# Design review: a nanobody against a putative Se/S carrier protein-like target

The target is the putative Se/S carrier protein-like domain-containing protein from Bacillota.

Target sequence: MEHYFLFAFDSPHAAISAQRLLSGCGAVVMPTLRSITASCGMSLRLRDEAIEQAKAIMRASGISPALYRLYRVEQEGKETRCNLVEF

Starting nanobody, numbered sequentially along the chain: DVQLVESGGGLVQAGGSLRVSCAASGRTSSINAIGWFRQAPGKEREFVAAINWGERILYYADSVKGRFTISRDSAKNTVYLQMNSLKPEDTAVYYCAAILRGSRGFPNLPRAYNYWGQGTQVTVSS

The predicted pose of the binder on its target:
């Protein structure tokens, strides 16, 4: 089963800041899943091998934790499963 | 207005299964998503799972991944939470809630939800 990690944001400024901080981890911009939020259409996709480093960078970033969420996203047929990752 | 009524709560032994239901009525065409939350005595209300109404996007808290399954019966405007491999720590009042179209916020946050049910008690004995 394929999966990826996704940071979603409630602020464009938080998204842009996170994109810059996570560029070295191979973060890829993708559209925010439609049902997550209407306030920022930019999300950041990461692979498994980068996620622990990405978590550490985000914890140290000074970006308010209230402005983003991390999901593990799995696609099963027509269903998309998003598991909230608390960190 | 949207009304939400939970049912199916009860007492079950650890390792057992239970299915709770959330029946929606009223302006159900306005619903974007239905979510389940739970609150145990002395704890904050906790996100459990949510399902998008139109798209097949399912959200789960990490604590219930692999054990709980959220599903929808569109013909009955009802959302189900199938809870398997129940543990004593799953004991709580389970609430369903609805996010309306046009609402902002993450589906795991209570503030994203516009309407709430009254709750159904689930008790898991050891």
């Amino acid at each position: 089963m394929e999966h990826y990690f996704l940071f979603a944001f409630d602020s464009p400024h938080a998204a842009i800041s996170a994109q810059r901080l996570l560029s070295g981890c191979g973060a890829v911009v993708m559209p925010t899943l439609r049902s997550i939020t209407a306030s920022c259409g930019m999300s950041l996709r990461l692979r498994d091998e980068a996620i622990e480093q990405a978590k550490a960078i985000m914890r140290a970033s000074g970006i308010s934790p209230a402005l983003y969420r991390l999901y593990r996203v799995e696609q099963e047929g027509k269903e998309t499963r998003c598991n909230l990752v608390e960190f | 207005d949207v009304q939400l009524v939970e049912s199916g709560g009860g007492l079950v032994q650890a390792g057992g299964s239970l299915r709770v239901s959330c029946a929606a009525s009223g302006r159900t065409s306005s619903i974007n998503a239905i979510g389940w939350f739970r609150q145990a005595p002395g704890k904050e209300r906790e996100f459990v799972a949510a399902i998008n109404w139109g798209e097949r996007i399912l959200y789960y808290a990490d604590s219930v991944k692999g054990r709980f399954t959220i599903s929808r019966d569109s013909a009955k405007n009802t959302v189900y939470l199938q809870m398997n491999s129940l543990k004593p720590e799953d004991t709580a009042v389970y609430y369903c809630a609805a996010i309306l179209r046009g609402s902002r916020g993450f589906p795991n946050l209570p503030r994203a939800y516009n309407y709430w049910g009254q709750g159904t008690q689930v008790t898991v004995s050891s």

Every structure and binding outcome here comes from computation, and none has been measured.

## 1. Leu58Ser

Leu58, in the binder's CDR2, makes backbone hydrogen bonds with target Thr80 and Cys82 and rests against Arg81. Following Leu58Ser, predicted affinity increases over the starting design.

Ser58 keeps the backbone pairing and trades the Arg81 contact for another hydrogen bond to the Thr80 backbone. A small polar side chain may suit this strand edge better than leucine. This mutant becomes the incumbent, on which further mutations are made.

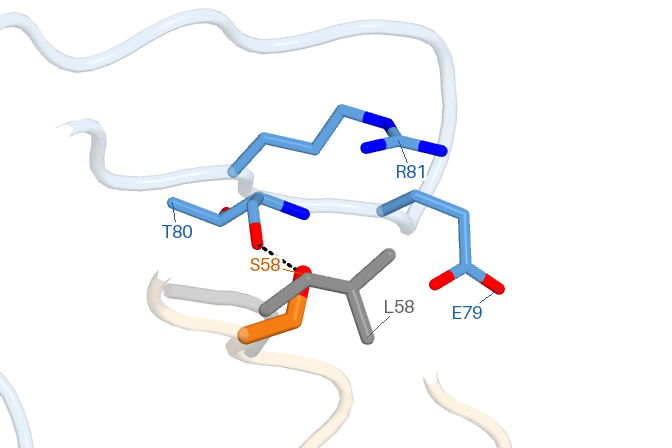
Leu58Ser beside target Glu79, Thr80 and Arg81, with the old side chain gray, the new one orange and target residues blue. The close-ups each come from a single predicted structure, whose polar contacts are dashed; the discussion ignores those that don't recur across predictions.

## 2. Arg56Tyr, Ser103Met and Phe106Trp

Binder Arg56 lies against target Lys78 and Glu79 and pairs with the Thr80 backbone. In CDR3, Ser103 grazes target Thr37 and Ala38, while Phe106 sits among target Ala8, Phe9, Asp10, Leu67, Tyr68 and Arg69. All told, this mutant is predicted to bind more weakly, and the incumbent stays.

Tyr56 keeps the same partners, and Met103 makes a backbone hydrogen bond to Thr37. Trp106 leaves Leu67 and Tyr68 for target Ile36, Ala38 and Ser39. The larger ring may fit less well, but its effect is not isolated.

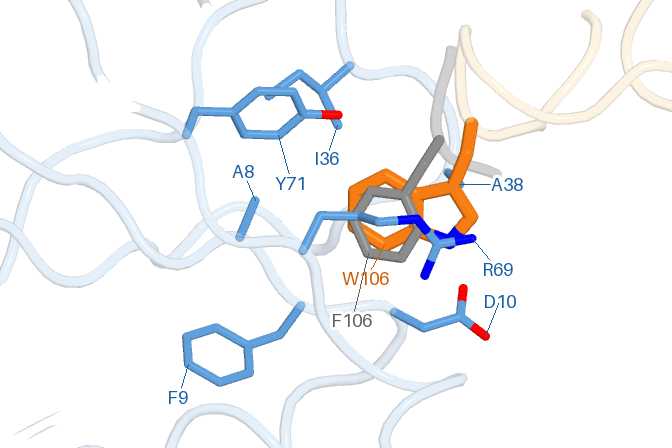
Phe106Trp among target Ala8, Phe9, Asp10, Ile36, Ala38 and Arg69.

## 3. Asn52Asp, Phe106Tyr and Asn108Trp

Binder Asn52 brushes target Arg34 and Ser35, and Phe106 occupies the patch around target Phe9. Binder Asn108 hydrogen-bonds to target Arg69 and touches Leu84. With these three mutations, the binder is expected to bind far less tightly, and none is kept.

The complex cannot be modelled reliably, so there are no new contacts to read. Enlarging two nearby CDR3 residues may crowd the interface.

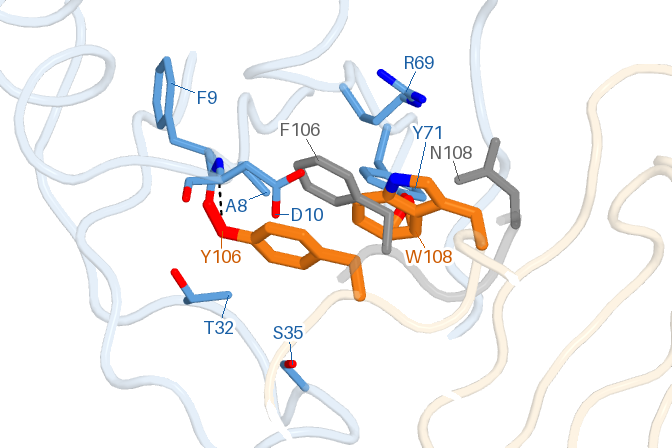
Phe106Tyr and Asn108Trp with target Phe9, Asp10, Ser35, Arg69 and Tyr71.

## 4. Phe106Tyr

This mutation adds only a hydroxyl to the binder ring that contacts target Ala8 to Asp10 and Leu67 to Arg69. Modelled binding drops, so Phe106 stays.

Tyr106 gains target Ile36 but loses Phe9, Leu67 and Tyr68. Binder Pro107 also comes off Ile36, and Asn108 loses its hydrogen bond to target Arg69. Accommodating the hydroxyl probably shifts the ring and its neighbours.

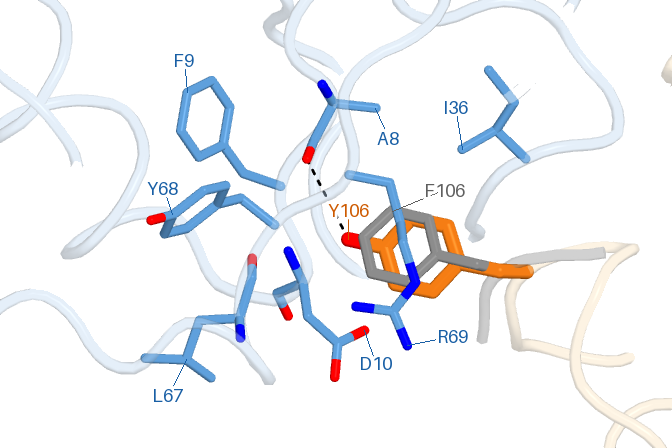
Phe106Tyr among target Ala8, Phe9, Asp10, Ile36, Leu67, Tyr68 and Arg69.

## 5. Arg104Asn, Phe106Leu and Asn108Tyr

In CDR3, Arg104 just reaches target Thr37, Phe106 fills its patch, and Asn108 meets target Arg69 and Leu84. Following these mutations, the binder is predicted to bind much more weakly than the incumbent, which stands.

No dependable binding geometry emerges. Losing the ring at 106 and adding bulk at 108 are both plausible causes, but the three mutations cannot be separated.

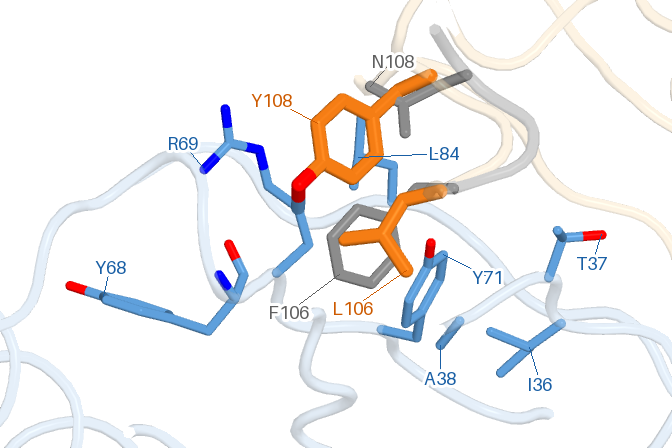
Phe106Leu and Asn108Tyr with target Ile36, Tyr68, Arg69, Tyr71 and Leu84.

## 6. Leu109Lys

Leu109, in CDR3, makes only glancing contact with target Arg69. If Leu109Lys is engineered into the binder, the target is expected to find it a far looser partner. Leucine stays.

The prediction cannot place this mutant with confidence, and so light an original contact does not explain the loss. Lysine might repel Arg69, or leucine might support the shape of the loop.

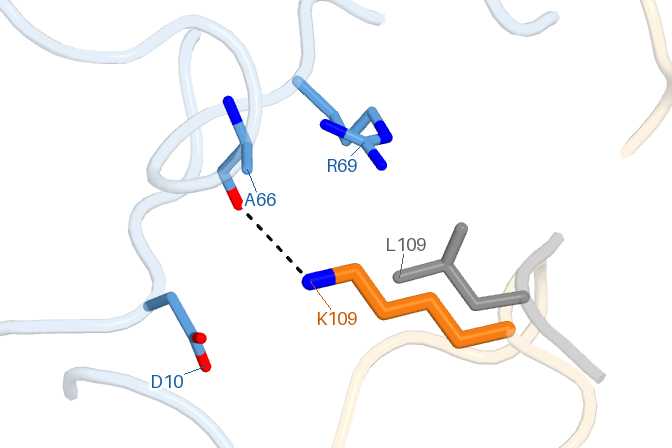
Leu109Lys near target Asp10, Ala66 and Arg69.

## 7. Asn52Arg

Asn52, in CDR2, sits at the fringe of target Arg34 and Ser35. Predicted affinity following Asn52Arg decreases relative to the incumbent, and the mutation is dropped.

Arg52 presses against both residues but brings its positive charge close to Arg34, while binder Glu55 loses its packing there. Repulsion probably outweighs the added contact.

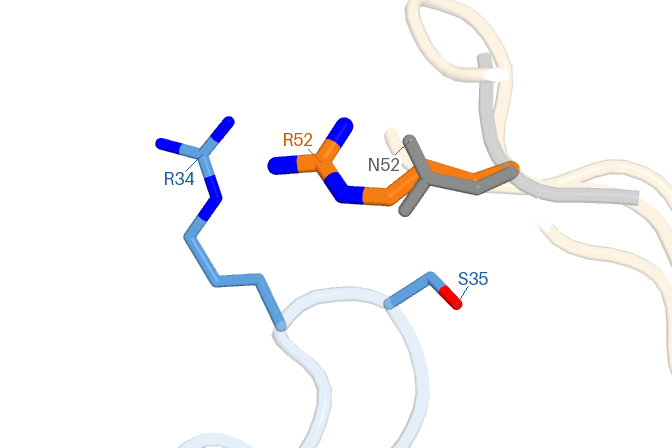
Asn52Arg beside target Arg34 and Ser35.

## 8. Ile57Asp

Ile57, in CDR2, lies against target Arg34 and Thr80. Overall, the Ile57Asp mutant is computed to bind far more weakly and is set aside.

There is no trustworthy complex to inspect. Isoleucine probably supplies nonpolar packing between the target's loop and strand that a short, charged side chain cannot replace, even with an arginine nearby.

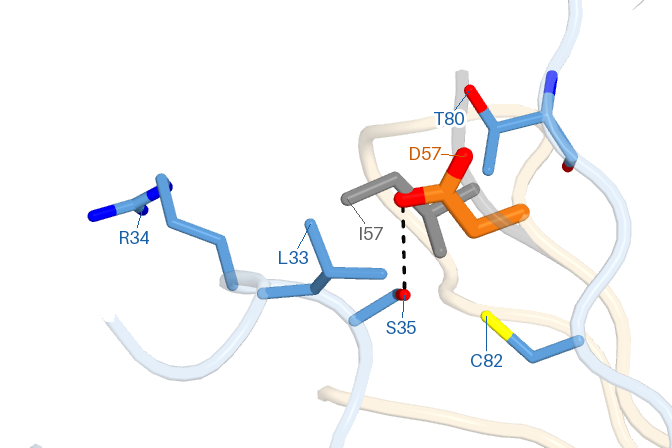
Ile57Asp with target Leu33, Arg34, Ser35, Thr80 and Cys82.

## 9. Asn52Asp

Binder Asn52, in light contact with target Arg34 and Ser35, becomes an acid of similar size. With Asn52Asp, the binder is expected to bind about as tightly, and the incumbent is unchanged.

Asp52 forms a salt bridge with Arg34 and a hydrogen bond to Ser35, but binder Glu55 loses its own bridge to Arg34. The gain and loss appear to cancel. This also points to the CDR3 mutations as the likelier trouble in mutant 3.

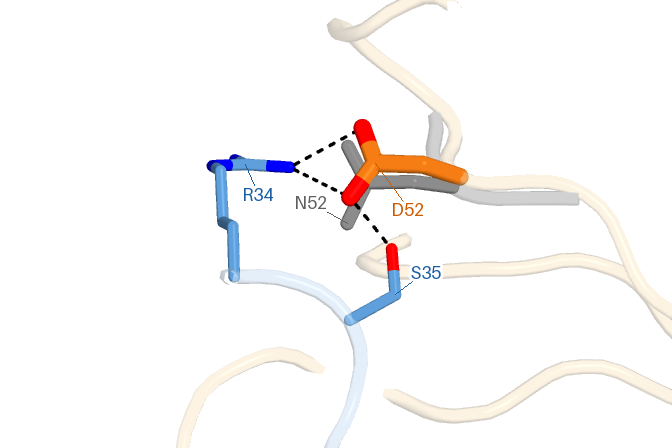
Asn52Asp beside target Arg34 and Ser35.

## 10. Asn108Asp

Binder Asn108 hydrogen-bonds to target Arg69 and leans on Leu84. With Asn108Asp, modelled binding rises sharply, and this mutant becomes the incumbent.

Asp108 keeps the Leu84 contact and settles against Arg69 in a salt bridge. Elsewhere, binder Asn32 gains a hydrogen bond to the backbone of target Ser35, and binder Glu55 lets go of target Arg34. The likely benefit is a complementary charge with almost no change in shape.

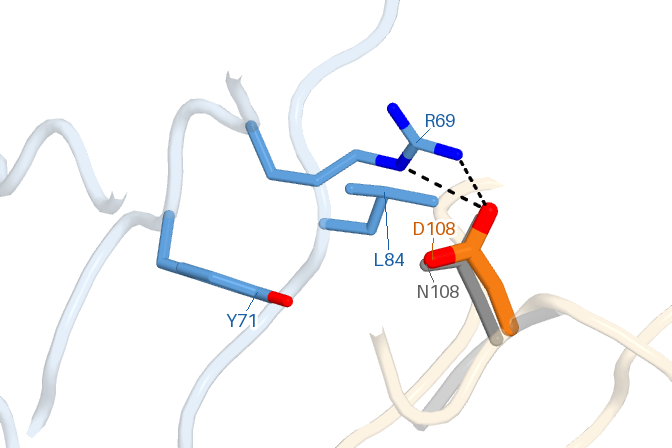
Asn108Asp with target Arg69, Tyr71 and Leu84.

## 11. Ala33Leu, Tyr59Phe and Ile99Lys

Ala33 in CDR1, Tyr59 in CDR2 and Ile99 in CDR3 all touch target Ile36. Tyr59 also meets target Tyr71 and Cys82, and Ile99 meets target Thr37. Following these mutations, the binder is predicted to bind more strongly, and all three carry forward.

Phe59 keeps its partners and adds target Ser35, which Leu33 only skims, while Lys99 has no lasting target contact. Binder Phe106 gains Ile36, but binder Asn32 and Ser103 lose hydrogen bonds to the target backbone. Better aromatic packing around Ile36 could explain the gain, though no single mutation can take the credit.

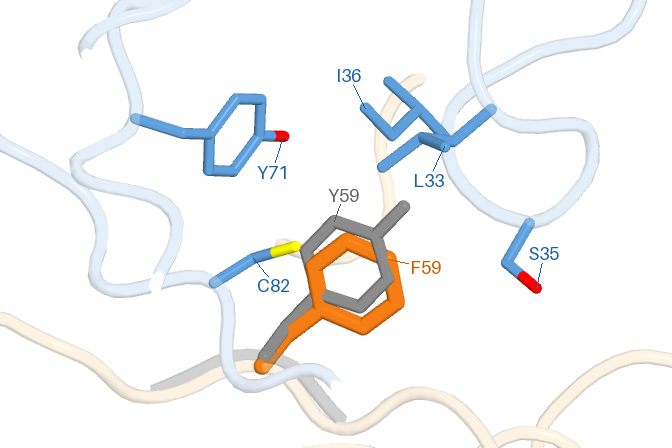
Tyr59Phe among target Leu33, Ser35, Ile36, Tyr71 and Cys82.

## 12. Ser58Thr, Phe59Tyr and Asp108Pro

Binder Ser58 pairs with the backbone of target Thr80 and Cys82, and Phe59 contacts target Ser35, Ile36, Tyr71 and Cys82. Binder Asp108 bridges to target Arg69 and touches Leu84. With these mutations built in, the target is expected to find the binder a much looser partner. The incumbent remains.

Thr58 and Tyr59 both add hydrogen bonds, although binder Asn52 loses its bond to Ser35. Pro108 retains only Leu84. The missing salt bridge is the leading suspect, given mutant 10, but the other mutations may contribute.

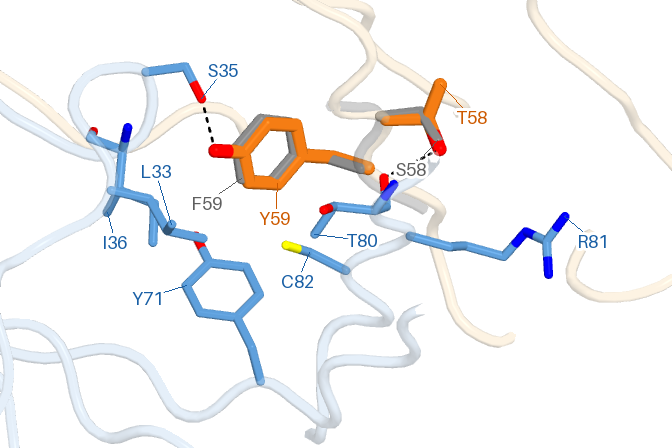
Phe59Tyr and Ser58Thr with target Ser35, Ile36, Tyr71, Thr80 and Cys82.

## 13. Pro110Ala

Pro110, in CDR3, has no persistent contact with the target. Following Pro110Ala, predicted affinity is roughly maintained, and the incumbent keeps its proline.

Ala110 likewise stays clear, though binder Asn52 picks up packing against target Ser35. The loop apparently does not depend on proline's rigidity here.

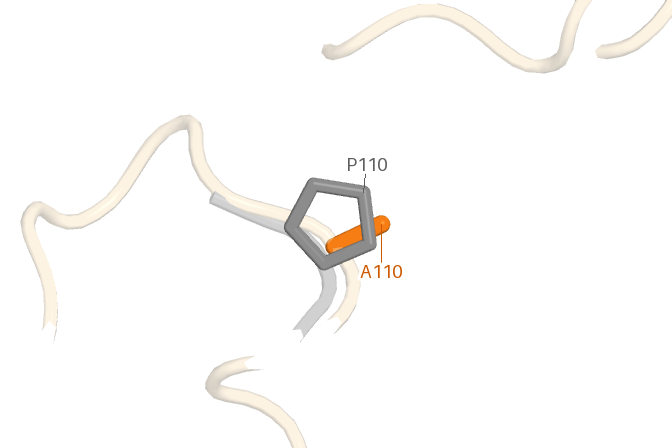
Pro110Ala, with no target residue close enough to be drawn.

## 14. Asn32Leu, Asn52Asp and Arg56Pro

Binder Asn32 grazes target Arg34 and Ser35, binder Asn52 hydrogen-bonds to Ser35, and binder Arg56 pairs with the backbone of target Thr80. All told, this mutant is predicted to bind more strongly, and it becomes the incumbent.

Leu32 remains peripheral, and Asp52 keeps the Ser35 bond while adding packing. Pro56 preserves the backbone pairing and rests on target Lys78 and Glu79. Binder Arg104 also gains a hydrogen bond to the backbone of target Asp10. Proline may stiffen CDR2, and it removes a positive charge near Lys78, but its contribution is not isolated.

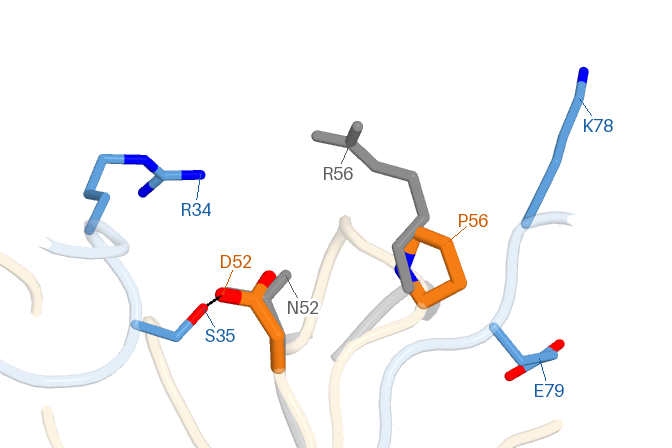
Arg56Pro and Asn52Asp with target Arg34, Ser35, Lys78 and Glu79.

## 15. Ser58Thr

Binder Ser58 holds target Thr80 and Cys82 through backbone hydrogen bonds. With Ser58Thr, the binder is expected to bind about as tightly as before, so serine stays.

Thr58 adds a hydrogen bond to the Thr80 backbone, while binder Asp52 loses packing against target Ser35. Either small hydroxyl residue seems to serve, which makes threonine an unlikely cause of the loss in mutant 12.

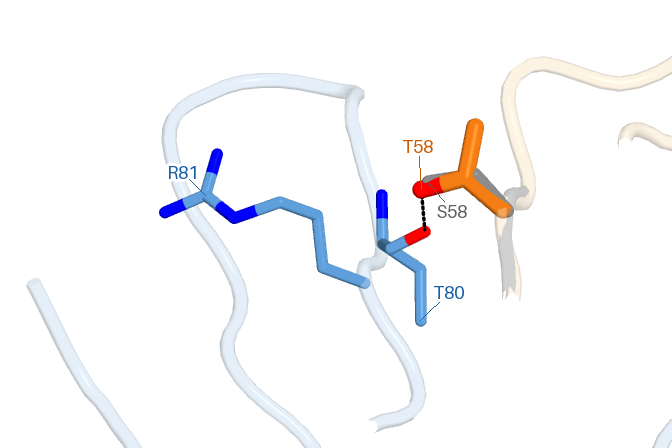
Ser58Thr beside target Thr80 and Arg81.

## 16. Leu33Val, Pro56Ala and Arg104Ile

Binder Leu33 touches target Ser35, and Pro56 contacts target Lys78, Glu79 and Thr80. Binder Arg104 holds target Asp10 by a salt bridge and a hydrogen bond to its backbone. With these mutations, modelled binding drops, and none is adopted.

Val33 still reaches Ser35, but Ala56 loses Lys78, and Ile104 only brushes target Asp10 and Ser39. Losing the charge pair, proline's rigidity or both probably accounts for the decline.

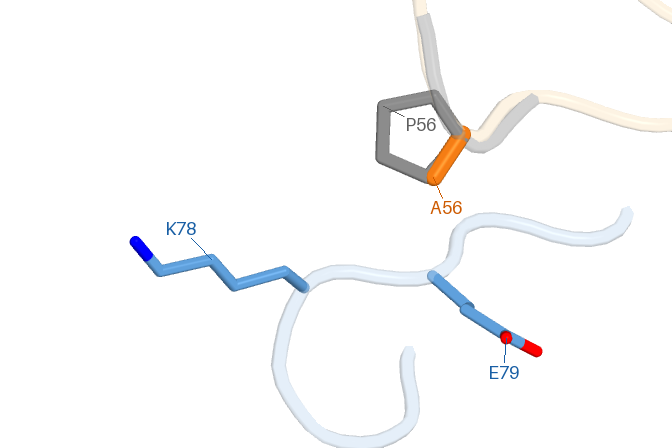
Pro56Ala beside target Lys78 and Glu79.

## The final design

Mutant 14 is the best overall and is predicted to bind far more strongly than the starting nanobody, with a confidently modelled interface. It carries Asn32Leu, Ala33Leu, Asn52Asp, Arg56Pro, Leu58Ser, Tyr59Phe, Ile99Lys and Asn108Asp.

Final sequence: DVQLVESGGGLVQAGGSLRVSCAASGRTSSILLIGWFRQAPGKEREFVAAIDWGEPISFYADSVKGRFTISRDSAKNTVYLQMNSLKPEDTAVYYCAAKLRGSRGFPDLPRAYNYWGQGTQVTVSS

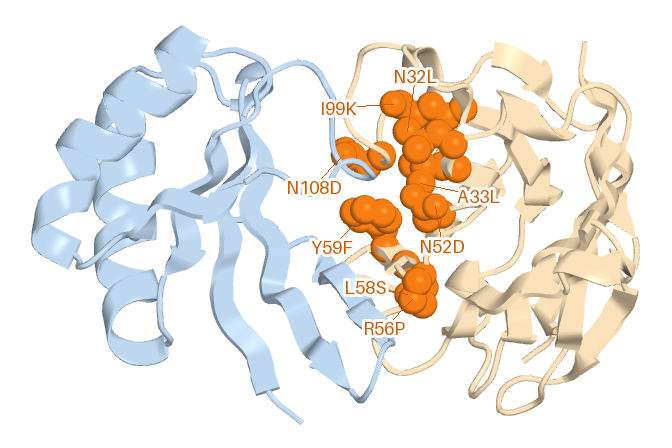
The whole final complex, with the target pale blue, the binder pale orange and the side chains that differ from the start as orange spheres.

## What this target wants from a binder

In CDR3, the predictions favor aspartate at 108, paired with target Arg69, which gives the clearest gain from a single mutation. They also favor phenylalanine at 106, in the patch around target Phe9, Ile36 and Tyr68. Arginine at 104 complements target Asp10, although it is never tested alone.

The other anchor is backbone pairing between binder positions 56, 58 and 60 and target Thr80, Cys82 and Leu84. Here the predictions favor nonpolar isoleucine at 57 and serine or threonine at 58. Proline at 56 and phenylalanine at 59 belong to improved mutants, but only alongside other mutations. Position 52 accepts asparagine or aspartate.

The predictions disfavor arginine at 52 and lysine at 109, both near target arginines, as well as aspartate at 57 and tyrosine at 106. Every combination with tryptophan or leucine at 106, or an aromatic residue or proline at 108, also fares worse. Added hydrogen bonds alone are a poor guide, since several mutants gain them with no rise in predicted affinity.